Researcher: The target is putative 2'-deoxynucleoside 5'-phosphate N-hydrolase 1: MDMDMDMDIDIYFAGSIRGGRDDAALYRELIALLESHGTVLTEHVGTDGVEANEAAANLTDTDIYQQDLAWLRQADVVVAEVTTPSLGVGYELGRAVALEKPVCCLYRPDSPHELSAMIRGNDSIRVLEYDSPDTIRPELEAFLEREG

The starting nanobody, numbered sequentially along its chain, is: QVQLVESGGGLVQTGGSLRLSCAASGRGANFALMGWFRQAPGKEREFVSSINLVLGKTFYANSVKGRFTISRDNAKNTVYLQMNSLKAEDTAVYYCAAVKTARGLTVEEEKYDYWGQGTQVTVSS

Modeller: All structures and outcomes here are computed predictions, untested by experiment.

Researcher: Does p.Ala32Leu/p.Arg103Ser, in CDR1 and CDR3, improve the binder's fit to the target?

Modeller: No, predicted binding is about the same. At binder position 103, serine gives up arginine's hydrogen bond to target His44 and salt bridges to Glu54 and Asp68. Meanwhile the pose shifts, binder Leu32 rests against target Gln67 and Trp71, and the backbone of binder Asn30 hydrogen-bonds to target Gln74. Gains and losses may cancel. The starting design remains the template, the best so far, on which the next step builds.

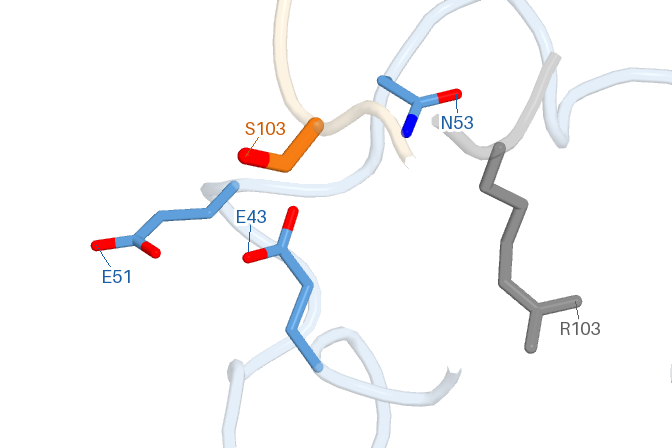
Close-up of p.Arg103Ser with the old binder laid onto the new pose, showing the old side chain in gray, the new in orange, and target Glu43, Glu51 and Asn53 in blue. In every panel, a dashed line is a polar contact in that particular model; the text follows the consensus of the predictions, so the two can differ.

Researcher: Is the nanobody a worse binder than the template after p.Thr101Asp, in CDR3?

Modeller: Yes, it is predicted to bind far worse. Binder Thr101 lies against target Leu41 and hydrogen-bonds to Glu43. The variant has no reliable pose, but a carboxylate beside that glutamate would plausibly be repelled. Thr101 stays.

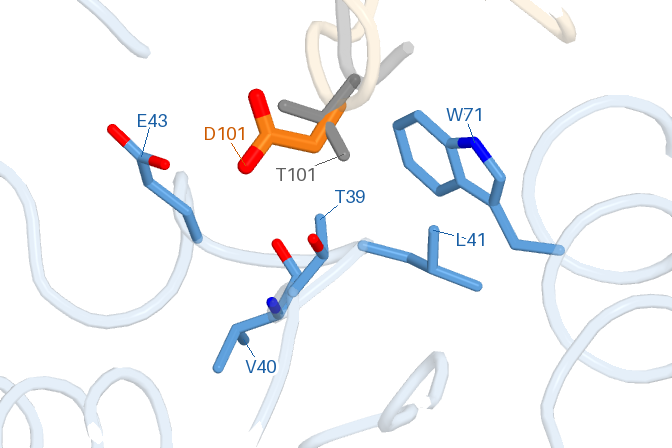
Close-up of p.Thr101Asp with target Val40, Leu41 and Glu43.

Researcher: Tell me if p.Arg103Asn/p.Gly104Met, also in CDR3, compromises binding.

Modeller: Yes, predicted binding is severely compromised, so neither is kept. Binder Gly104 only grazes target Ala57 and Leu59. Methionine may crowd that spot, or asparagine may fail to replace arginine's contacts; with paired changes and no trustworthy pose, the cause stays open.

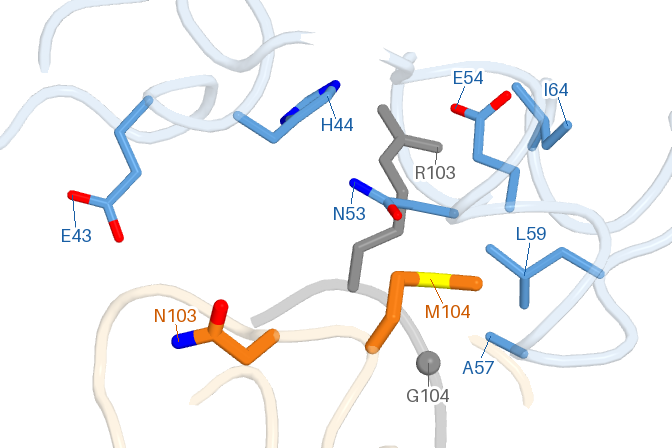
The p.Arg103Asn/p.Gly104Met variant laid onto the template's pose, with target His44, Glu54, Ala57 and Leu59.

Researcher: What is the effect of p.Ala32Thr/p.Thr101Asn/p.Arg103Leu?

Modeller: Positive, by prediction. Binder Thr32 hydrogen-bonds to and packs against target Trp71, which alanine hardly reaches. Binder Asn101 keeps the contacts with target Leu41 and Glu43 and adds a hydrogen bond to the Val40 backbone, as suits a longer, neutral amide. Binder Leu103 trades arginine's polar bonds for packing against target His44, Ala55, Ala56 and Leu59, a largely nonpolar patch. No single substitution can take the credit, and all three enter the template.

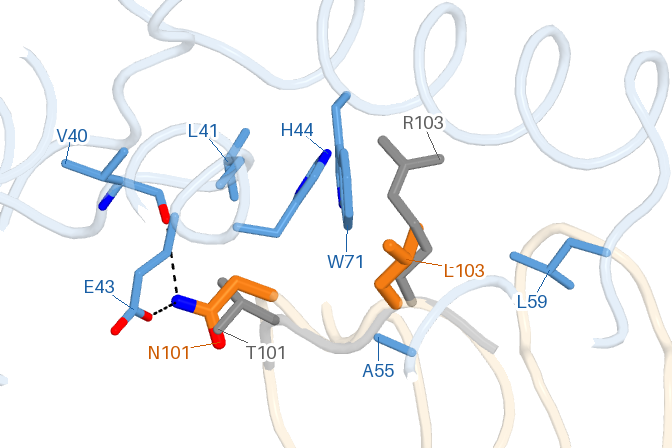
Close-up of p.Thr101Asn/p.Arg103Leu with target Val40, Glu43, His44 and Leu59.

Researcher: Does p.Thr32Ala/p.Leu103Thr improve complementarity?

Modeller: No, predicted binding worsens greatly, and the binder cannot be placed reliably. Alanine lacks the hydroxyl that bonds to target Trp71, and threonine offers less nonpolar surface than leucine. Either loss could matter. The template stands.

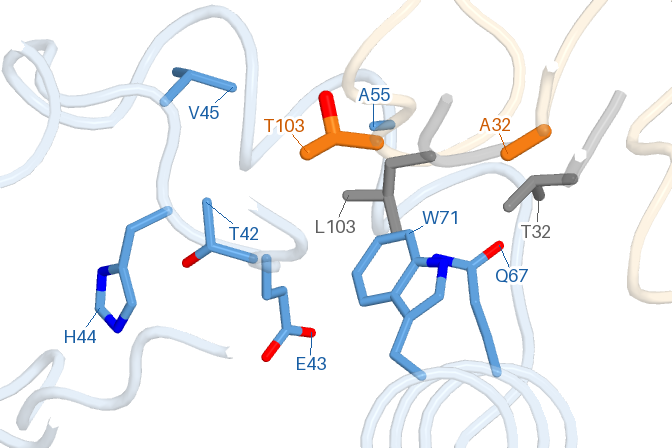
Close-up of p.Thr32Ala/p.Leu103Thr with target His44, Ala55 and Trp71.

Researcher: Is the binder worse after p.Arg27Met/p.Val54Leu/p.Lys111His, one substitution in each CDR?

Modeller: Yes, far worse in the prediction, so all are dropped. In the template, Arg27 skims target Asp6, Val54 sits against target Gln67 and Ala70, and Lys111 forms a salt bridge with target Glu51. Crowding at 54 or losing that bridge might be responsible, but there is no dependable pose to check.

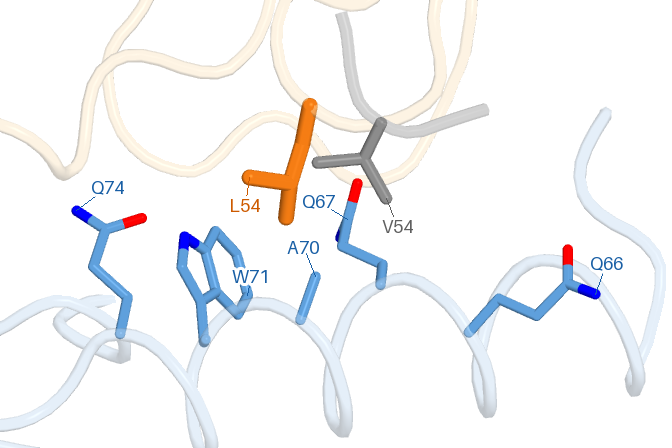
Close-up of p.Val54Leu with target Gln66, Gln67 and Ala70.

Researcher: Tell me if p.Arg27Tyr/p.Leu103Gly weakens binding.

Modeller: Yes, modelled binding falls sharply, leaving no credible pose. Glycine removes leucine's packing surface and loosens CDR3, a plausible cause, though replacing binder Arg27 near target Asp6 may contribute. The template is unchanged.

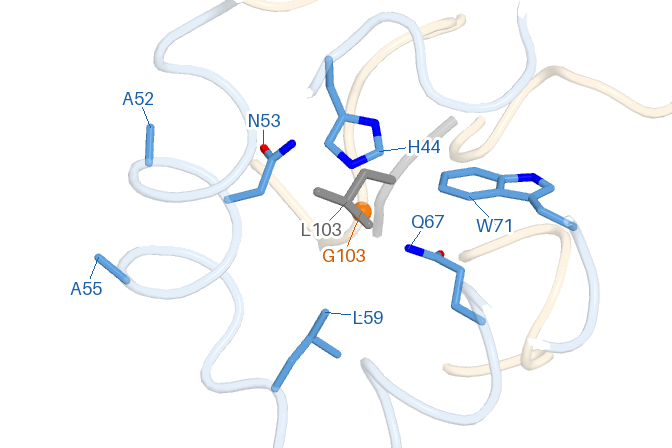
Close-up of p.Leu103Gly with target His44, Ala55 and Leu59.

Researcher: What is the effect of p.Ala102Pro?

Modeller: Negative, and strongly so in the prediction. Binder Ala102, in CDR3, only brushes target Gln67 and Trp71, so lost contacts explain little. The variant's placement is uncertain, but proline restricts the backbone and removes its amide hydrogen, which could displace neighbouring Asn101 and Leu103. It is not kept.

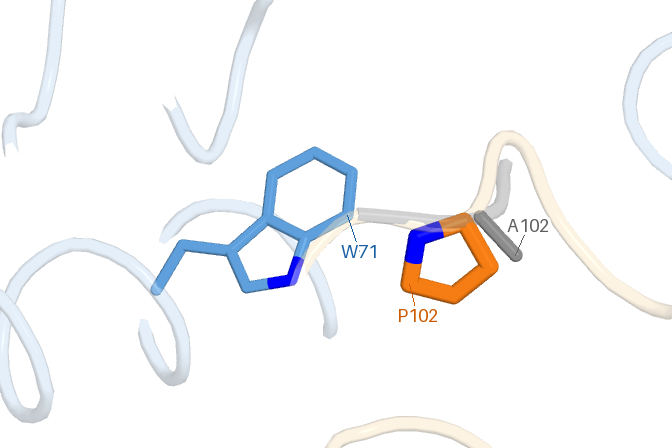
Close-up of p.Ala102Pro with target Trp71.

Researcher: Does p.Asn30Ser/p.Leu103Asp make a better interface?

Modeller: No, computed binding is much worse, with no settled pose. Binder Asn30, in CDR1, hydrogen-bonds to target Asp10 and, through its backbone, Gln74. Serine may be too short to reach Asp10, while aspartate at 103 would bring charge to the nonpolar patch. Both are discarded.

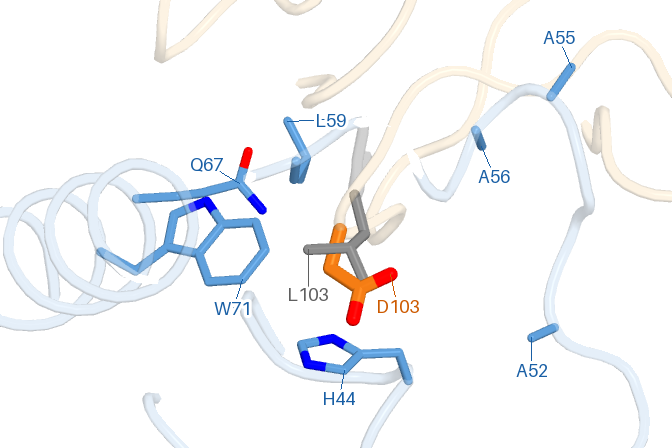
Close-up of p.Leu103Asp with target His44, Ala55, Ala56 and Leu59.

Researcher: Does p.Gly104Trp leave a worse binder than the template?

Modeller: Yes, it is expected to bind far worse, and no convincing pose emerges. Binder Gly104 lightly touches target Ala55 and Leu59. Together with the earlier methionine variant, this suggests that the loop needs glycine's small size or flexibility. Glycine stays.

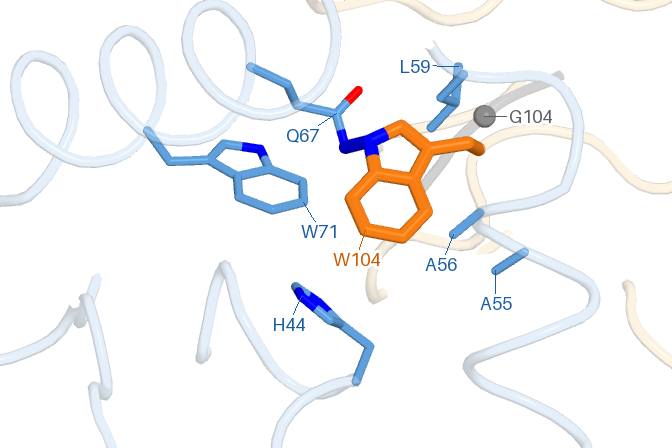
Close-up of p.Gly104Trp with target Ala55, Ala56 and Leu59.

Researcher: Tell me if p.Asp113Ser/p.Tyr114His, at the end of CDR3, compromises binding.

Modeller: It doesn't; it strengthens predicted binding, and both join the template. Neither position holds a steady target contact before or after, so direct contacts don't explain the gain. Binder Leu103 now also packs against target Trp71, hinting at a loop adjustment. Removing a negative charge might also help against this acidic target.

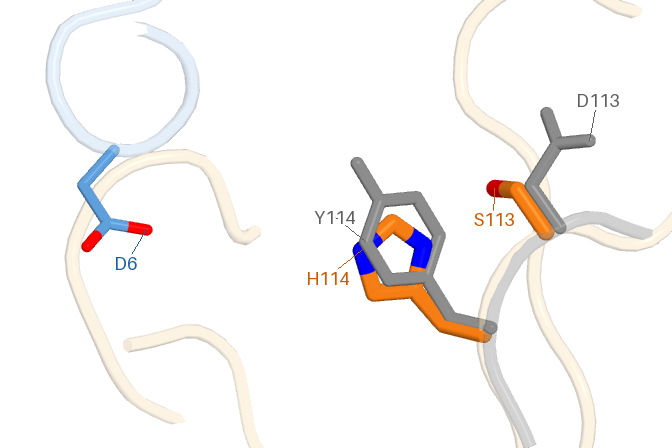
Close-up of p.Asp113Ser/p.Tyr114His with target Asp6.

Researcher: How does p.Val54Asn/p.Leu55Ser/p.Lys100Tyr affect binding?

Modeller: Negatively, by a large predicted margin. In CDR2, binder Val54 packs against target Gln67 and Ala70, and binder Leu55 against target Asp63. In CDR3, Lys100 forms a salt bridge with target Asp10 and leans on Thr39. This step makes two hydrophobic side chains polar and removes that positive charge. Any of these could explain why no reliable pose remains, and none is kept.

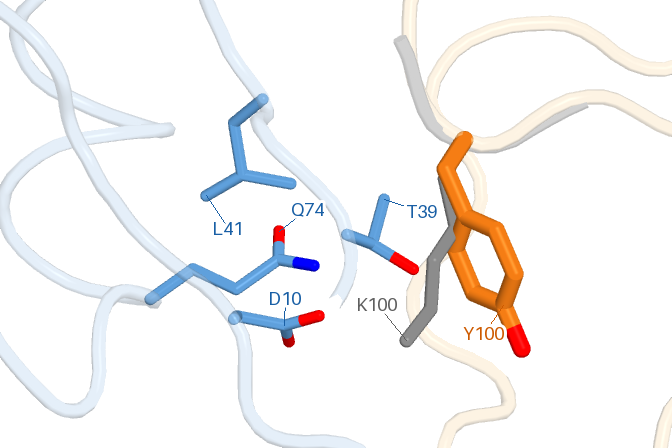
Close-up of p.Lys100Tyr, the variant laid onto the template's pose, with target Asp10, Thr39 and Leu41.

Researcher: Does p.Lys57Asp, in CDR2, improve complementarity?

Modeller: No, predicted binding worsens. Binder Lys57 forms a salt bridge with target Asp63, whereas aspartate makes no lasting contact, as expected of like charges. Binder Thr32 and Leu103 also lose their packing against target Trp71. Lysine stays.

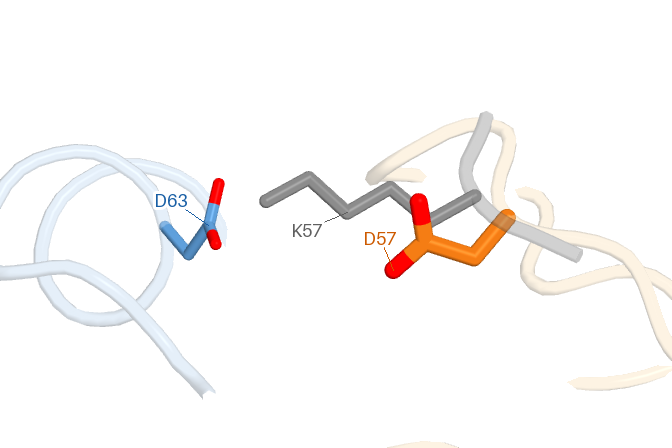
Close-up of p.Lys57Asp with target Asp63.

Researcher: Is the binder worse after p.Ala102Ile?

Modeller: No, it is predicted to bind better and becomes the template. Like alanine, binder Ile102 only grazes target Gln67 and Trp71. The new packing is elsewhere: binder Lys57 against target Leu59, and binder Leu103 against target Gln67. The branched side chain may steady the loop while keeping the backbone amide hydrogen that proline lacks.

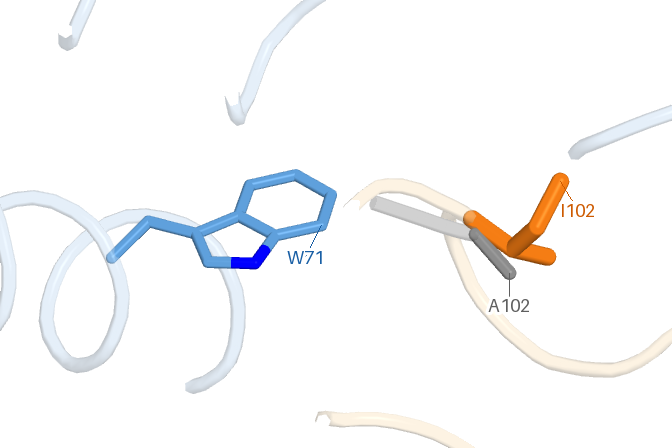
Close-up of p.Ala102Ile with target Trp71.

Researcher: Tell me if p.Leu55Ala compromises binding.

Modeller: Yes, predicted binding suffers badly. Binder Leu55 rests on target Asp63, which alanine scarcely reaches. Binder Val54 gains contact with target Gln66, but binder Lys57 and Lys100 lose their packing against target Leu59 and Thr39, respectively. Leucine's bulk probably helps seat the wider interface, and it stays.

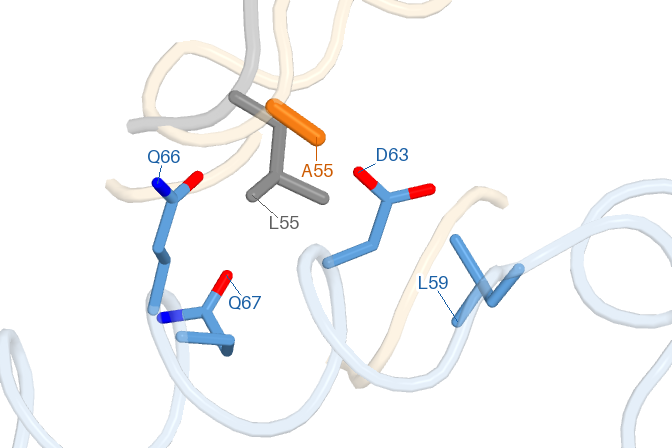
Close-up of p.Leu55Ala with target Leu59, Asp63, Gln66 and Gln67.

Researcher: Which design is best overall?

Modeller: The one carrying p.Ala32Thr/p.Thr101Asn/p.Ala102Ile/p.Arg103Leu/p.Asp113Ser/p.Tyr114His. It has a confidently modelled interface and is predicted to bind far better than the start.

Its sequence is: QVQLVESGGGLVQTGGSLRLSCAASGRGANFTLMGWFRQAPGKEREFVSSINLVLGKTFYANSVKGRFTISRDNAKNTVYLQMNSLKAEDTAVYYCAAVKNILGLTVEEEKYSHWGQGTQVTVSS

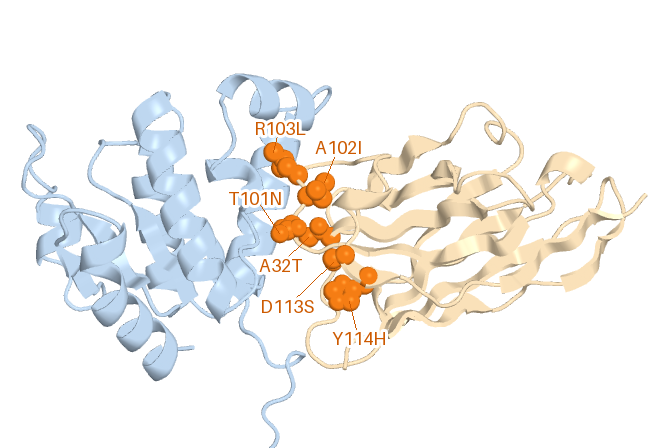
The whole final complex, with the target pale blue, the binder pale orange and side chains that differ from the start as orange spheres.

Researcher: What does this target want from a binder?

Modeller: The predictions favor lysines at binder positions 57 and 100, facing target Asp63 and Asp10, and hydrophobic packing from binder Val54 and Leu55 along the target helix bearing Asp63, Gln67 and Ala70. In CDR1, Asn30 and Thr32 meet target Gln74 and Trp71. In CDR3, they favor a neutral hydrogen-bonding side chain at 101 for target Val40 and Glu43, isoleucine at 102, and leucine at 103 against target His44, Leu59, Gln67 and Trp71. Ser113 and His114 appear to help indirectly, as a pair. Preferences at 30, 32, 54, 100 and 103 are less certain, because those positions only change alongside others.

The predictions argue against aspartate at 57 or 101, near the target's acids, and against alanine at 55, proline at 102 or bulk at 104.